User: The target is an Actinomycetes transcriptional regulator, possibly just one domain of it.

Target: MTTSGRPLKDILPNVIHSPIRLSILGVLNQVDQIYFSDLKGLIGVSDAELSRQLRVLEQDHIVAISKRRENRKSVTVVSLTEDGRSRFEDYLSELNTIVNGRL

Starting nanobody, numbered sequentially: QVQLQESGGGLVQAGGSLRLSCAASGRTFSINAMGWFRQAPGKEREFVAAVKFNRGKTYYADSVKGRFTISRDNAKNTVFLQMNSLKPEDTAVYYCAGARLGPSKKKEEEFDYWGKGTQVTVSS

Backbone model:
Amino acid sequence: MTTSGRPLKDILPNVIHSPIRLSILGVLNQVDQIYFSDLKGLIGVSDAELSRQLRVLEQDHIVAISKRRENRKSVTVVSLTEDGRSRFEDYLSELNTIVNGRL
Amino acid sequence: QVQLQESGGGLVQAGGSLRLSCAASGRTFSINAMGWFRQAPGKEREFVAAVKFNRGKTYYADSVKGRFTISRDNAKNTVFLQMNSLKPEDTAVYYCAGARLGPSKKKEEEFDYWGKGTQVTVSS
């Protein structure tokens, strides 16, 4: 891959290629949408850490964050955008190629 | 916060058909997969079928493949279990279950919400 001139970060974008963000995106790719509280429980991080990571993903338009009213409470719902789902699937395809296809 | 209500159980002759329904209510965004387990007297509860809501992938126990079909009403938080070619061995209490993420190993611990169960009895 070195002679091709493509660094790994261009193949595996840093916004996605992160232990915590991969875990988040892995969950989001398996659901249409999810409560922030459920996502936090599944990932096992603090509110502050999850919020920080979701902001990174939202700023790059990978996730959508919606506020909703349920029984007079404000709840936060998280989902992949269409672009975010496509980009994550491209990431998984490139990762699979690296692991299985170029040996 | 999530309630699951089964319906459609009853008595049926071997070779017959029955359709179970399960309706979810409450915090339904917490549910991203639903399925069915069953427990016969003196036996452990076993996996029957499940569907993930994202992309609709389905899972079946080997003992029911080809005879049972799980489906979902896309507009509602309701799943159905169509049971055809019923055998006396299918006699059990059938439990609806819901999951925050969904099954990968077809195990009880992957499901977070449970209904009270509905009796299915298949007479010979």

Reply: All structures and shifts in binding here come from computation, not measurement.

User: Binder N54, in CDR2, touches target Q30 and V31 and hydrogen-bonds to D32. Is the N54->Y mutant predicted to bind more strongly?

Reply: Yes, it appears to, and it becomes the running best. Tyrosine keeps those neighbours and hydrogen-bonds to target R85 instead of D32, so its reach probably helps. Binder R55 loses both its salt bridge to target E89 and its unfavourable closeness to R85.

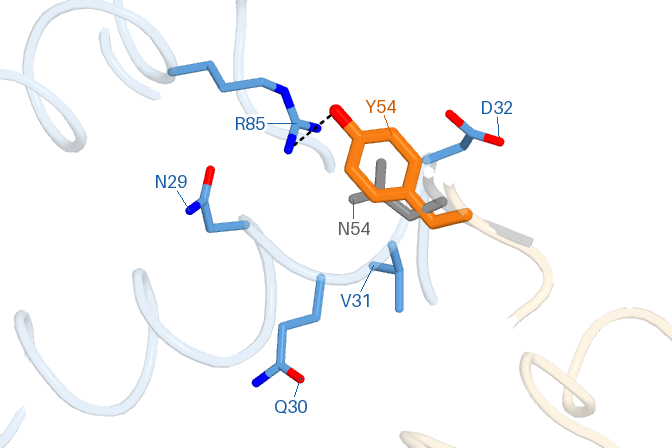
N54->Y near target Q30, V31, D32 and R85, with the old side chain gray, the new one orange and the target blue. Here and below, any dashes link polar atoms that lie close in one sampled model; the text goes by what most predictions agree on, which may be fewer bonds.

User: In CDR3, binder R100 rests on target D38 and L42, and L101 on V27, Q30 and L42. I'm worried R100->Y with L101->N might wreck binding. Should I be?

Reply: Yes, binding is predicted to worsen sharply, and no reliable pose emerges. Putting polar asparagine on a greasy patch may be costly, though either change could be responsible.

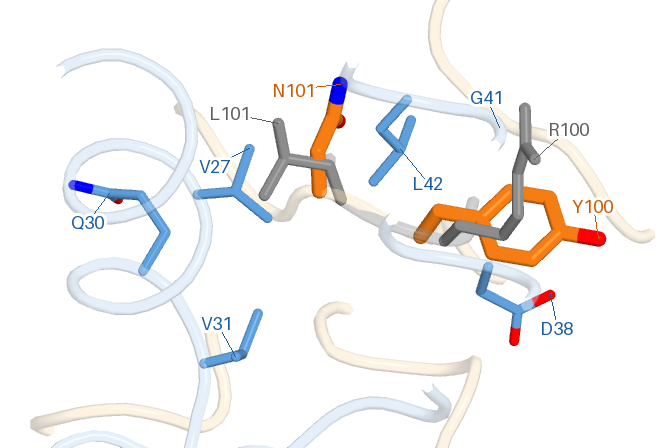
R100->Y and L101->N near target V27, Q30, D38 and L42.

User: Binder R55 only grazes target R85 and E89. Should I prioritize R55->Y?

Reply: No, predicted binding falls steeply. The mutant has no dependable pose, which such faint contacts don't explain.

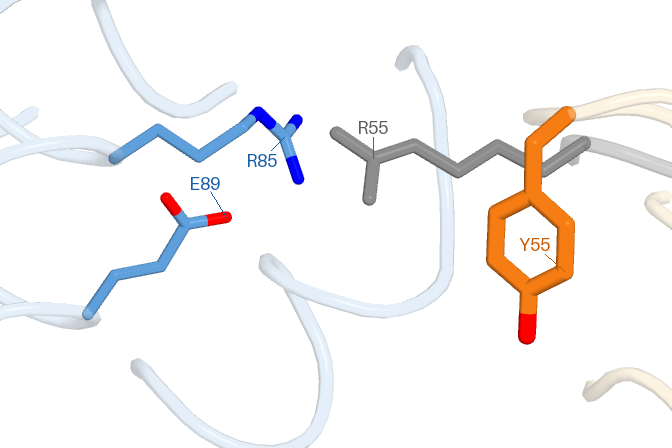
R55->Y beside target R85 and E89.

User: Binder Y54 touches target Q30, V31, D32 and R85, while L101 touches V27, Q30 and L42. How is the thermodynamic favourability of binding affected by Y54->L with L101->V?

Reply: It goes down in the prediction. L54 retains only target Q30 and V31, and V101 only Q30, so both shorter side chains probably cover too little surface.

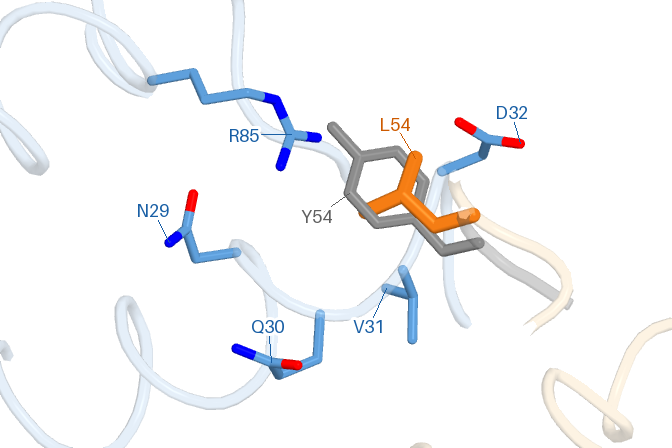
Y54->L near target Q30, V31, D32 and R85.

User: Can you tell me whether R100->K with L101->E, replacing the binder's contacts around target V27, D38 and L42, improves or worsens binding?

Reply: It is predicted to worsen it greatly, leaving no trustworthy pose. Lysine preserves the positive charge, so I suspect the glutamate facing hydrophobic residues, but neither change is tested alone.

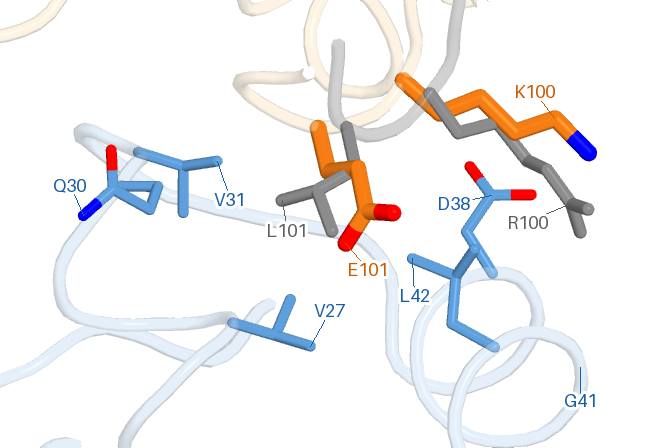
R100->K and L101->E near target V27, Q30, D38 and L42.

User: Binder F29, in CDR1, lies against target Q33, I34, Y35 and V77, and R100 against D38 and L42. Would F29->N with R100->I bind weaker than the running best, or stronger?

Reply: Stronger, the prediction says, so both carry forward. N29 hydrogen-bonds to target Q33, Y35, R68 and E70, while I100 meets I34 and D38. Binder S30 gains a bond to the target's Y35 backbone. This surface seems to welcome a small polar group, though the changes share the credit.

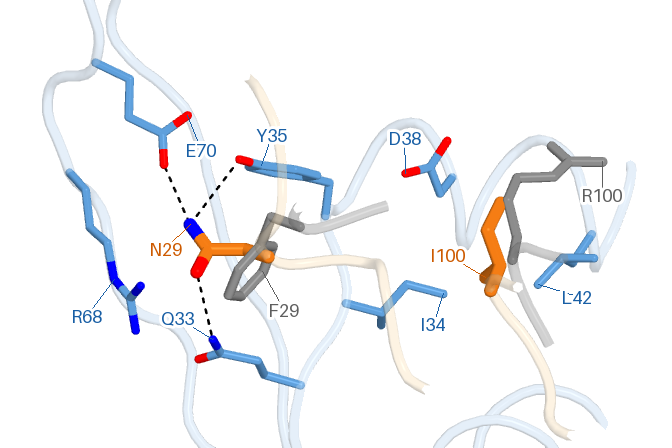
F29->N and R100->I near target Q33, I34, Y35, D38, R68 and E70.

User: Binder N32 touches target V31 and hydrogen-bonds to the backbone of D32 and Q33. Is N32->W predicted to bind more strongly?

Reply: No, it appears to bind far more weakly. Tryptophan loses the bond to target D32, and binder N29 lets go of target Q33 and R68. The bulky ring probably disturbs a close polar fit.

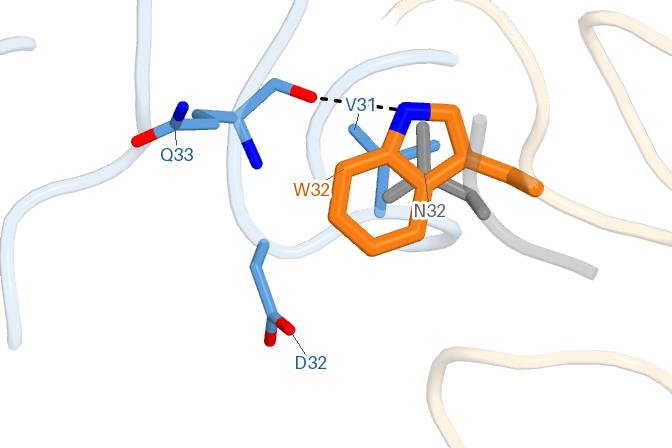
N32->W beside target V31, D32 and Q33.

User: Binder R27 leans on target Y35 and hydrogen-bonds to S37. Y54 now touches target Q30, V31 and R85. Should I worry about R27->I with Y54->L?

Reply: Yes, binding is expected to weaken. I27 keeps target Y35 but loses S37, and L54 loses V31. Both mutants carrying L54 fall behind, suggesting that leucine fits poorly, though it never appears alone.

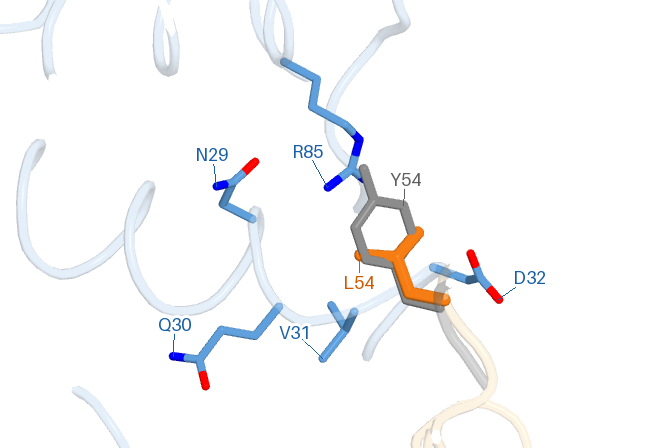
Y54->L near target Q30, V31, D32 and R85.

User: Binder Y54 sits on target Q30, V31 and R85, and Y113 just brushes D38. Should I prioritize Y54->E with Y113->W?

Reply: No, deprioritize it, as computed binding drops a long way. E54 lands near target D32, where like charges plausibly repel, and W113 makes no lasting contact. Binder N29 also loses its bonds to target Q33 and R68.

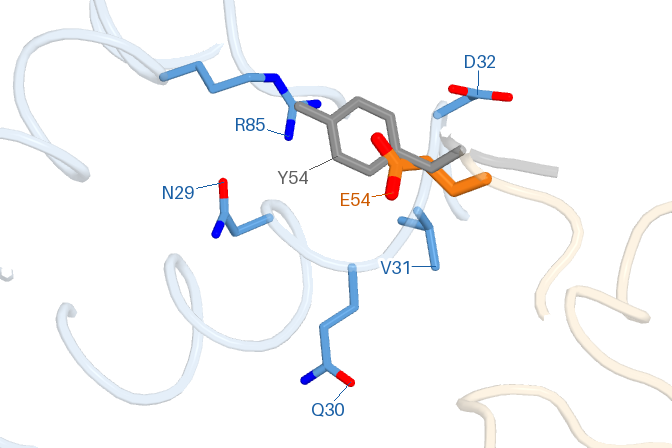
Y54->E near target Q30, V31, D32 and R85.

User: Binder N32 holds the target backbone at D32 and Q33, and I100 touches I34 and D38. What do N32->L and I100->V together do to the favourability of binding?

Reply: It goes down heavily in the prediction, with no convincing pose. Leucine's side chain cannot hydrogen-bond, which is the likely cost, although the smaller valine may contribute.

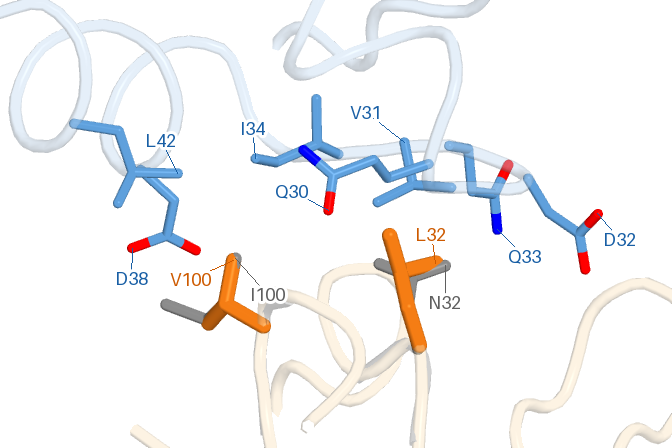
N32->L and I100->V, laid onto the earlier pose, near target D32, Q33, I34 and D38.

User: Binder Y54 contacts target Q30, V31 and R85, and I100 contacts I34 and D38. Does Y54->F with I100->M improve or worsen binding?

Reply: It worsens predicted binding. F54 keeps those contacts, but M100 trades target I34 for L42, and binder N29 loses its bonds to target Q33 and R68. Either the missing hydroxyl or the altered packing could be behind it.

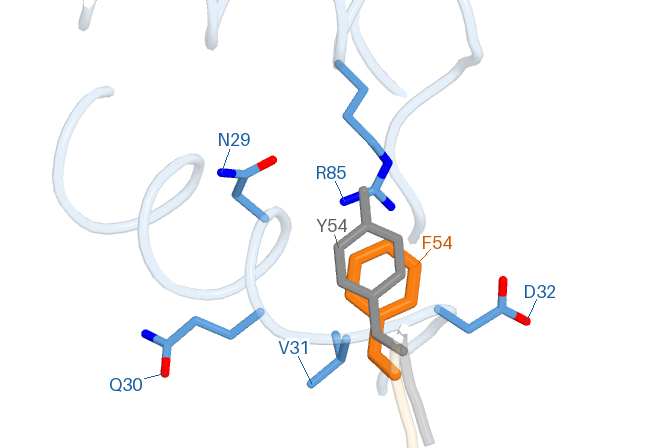
Y54->F near target Q30, V31, D32 and R85.

User: Binder S30 nestles against target I34 and hydrogen-bonds to D38 and the Y35 backbone, while N32 bonds to the D32 and Q33 backbone. Would S30->L with N32->S bind weaker or stronger than the running best?

Reply: Much weaker, by prediction, and the pose is left uncertain. Leucine removes the hydroxyl and adds bulk, while serine may be too short to replace asparagine.

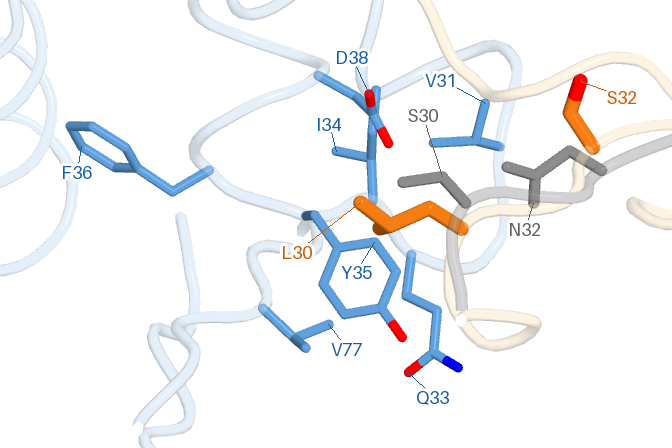
S30->L and N32->S, laid onto the earlier pose, near target V31, Q33, I34, Y35 and D38.

User: Binder N29 hydrogen-bonds to target Q33, Y35, R68 and E70, and R55 again forms a salt bridge with E89. Is N29->V with R55->E predicted to bind more strongly?

Reply: No, it appears comparable, so the running best stays. V29 sits against target Q33, I34, Y35 and V77, and E55 has no steady partner. Packing may substitute for hydrogen bonds at 29, and the salt bridge looks dispensable in this pairing.

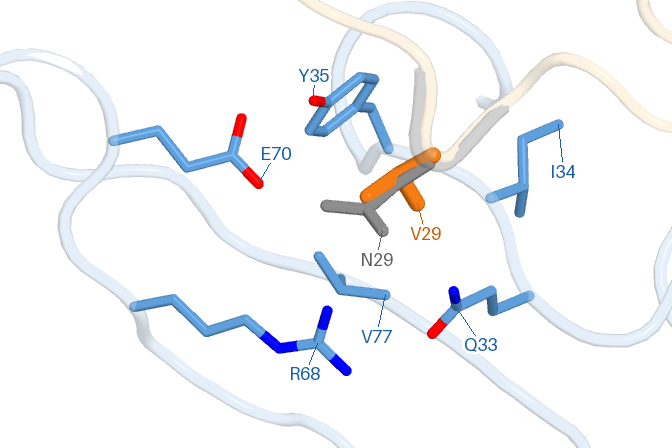
N29->V near target Q33, I34, Y35, R68, E70 and V77.

User: Binder R27 touches target Y35 and bonds to S37, and Y54 touches Q30, V31 and R85. Could R27->M with Y54->H wreck binding?

Reply: No, it is predicted to enhance it, and this mutant becomes the running best. M27 keeps only target Y35. H54 keeps tyrosine's contacts and adds hydrogen bonds to target D32 and R85. Histidine can both donate and accept, which may suit these oppositely charged neighbours, though M27 could also help.

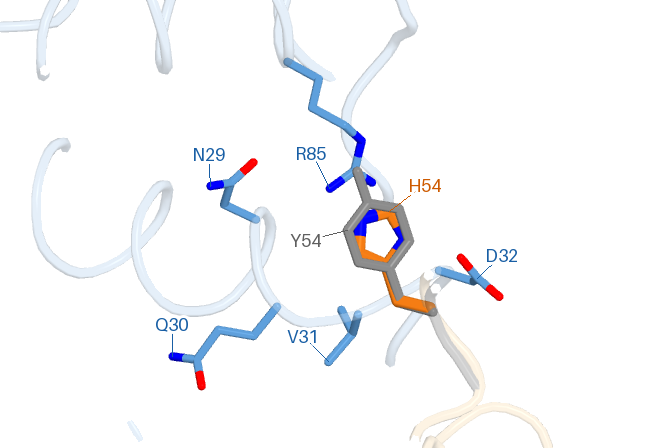
Y54->H near target Q30, V31, D32 and R85.

User: Binder N29 bonds to target Q33, Y35 and E70, and S30 to Y35 and D38. Should I prioritize N29->Y with S30->A?

Reply: There is no particular reason to, since modelled binding is about unchanged, and neither is kept. Y29 lies along target Q33, Y35 and V77 and bonds to R68. A30 hardly reaches the target, and binder N32 loses its bonds to the target backbone, so gains and losses may cancel.

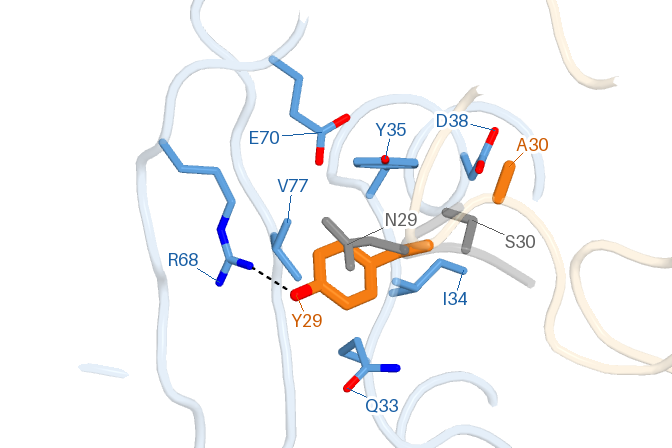
N29->Y and S30->A near target Q33, Y35, D38, R68 and V77.

User: How is the favourability of binding affected by S30->A alone, replacing the serine that touches target I34, Y35 and D38?

Reply: It goes down sharply in the prediction. A30 touches only target Y35, and binder N29 loses its bonds to that residue too. The hydroxyl probably anchors the loop, and Y29 apparently compensates for its absence in the previous mutant.

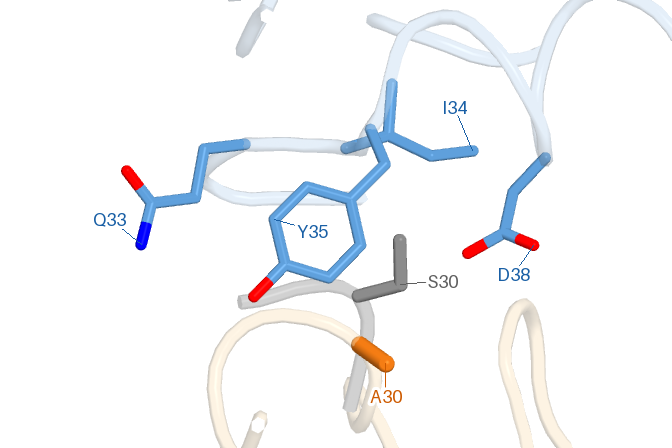
S30->A near target I34, Y35 and D38.

User: Binder N32 bonds to the target's D32 and Q33 backbone, and I100 rests on I34 and D38. Does N32->S with I100->D improve or worsen binding?

Reply: It is expected to worsen it severely, and no credible pose is found. Serine may fall short of the backbone, while aspartate would face hydrophobic I34 and acidic D38 on the target.

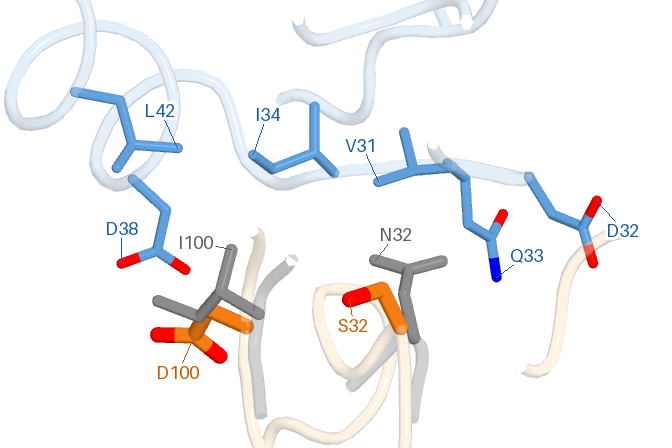
N32->S and I100->D, laid onto the earlier pose, near target D32, Q33, I34 and D38.

User: Which design is best overall?

Reply: The one carrying R27->M, F29->N, N54->H and R100->I. It is predicted to bind far better than the start, with moderate confidence in its interface.

Its sequence is: QVQLQESGGGLVQAGGSLRLSCAASGMTNSINAMGWFRQAPGKEREFVAAVKFHRGKTYYADSVKGRFTISRDNAKNTVFLQMNSLKPEDTAVYYCAGAILGPSKKKEEEFDYWGKGTQVTVSS

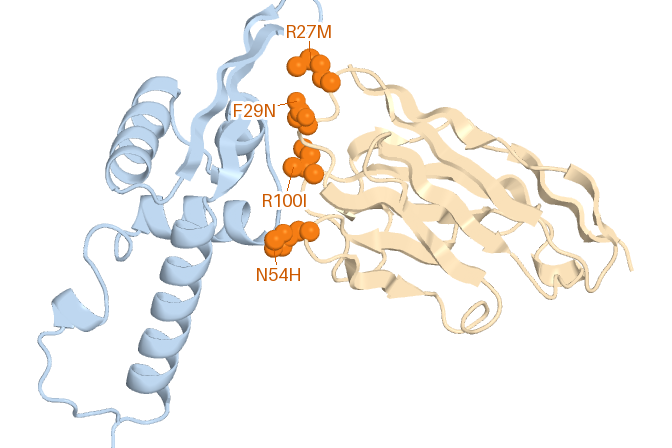
The final complex, target pale blue and binder pale orange, with side chains that differ from the start as orange spheres.

User: What does this target want from a binder?

Reply: The predictions favor small polar CDR1 side chains along target V31 to Y35 and D38, especially binder S30 and N32. Position 29 is more flexible: asparagine is retained, while valine and tyrosine hold level in their pairings. Methionine serves at 27, against target Y35.

At binder 54, they favor a ring that can hydrogen-bond, histidine or tyrosine, between target D32 and R85. In CDR3, they favor hydrophobic I100 on target I34 and L101 on L42.

They disfavor tryptophan at binder 32, tyrosine at 55, and removing the S30 hydroxyl without compensation. On evidence from paired changes only, they also disfavor leucine at 54, acids at 54 or 100, and polar or charged residues at 101.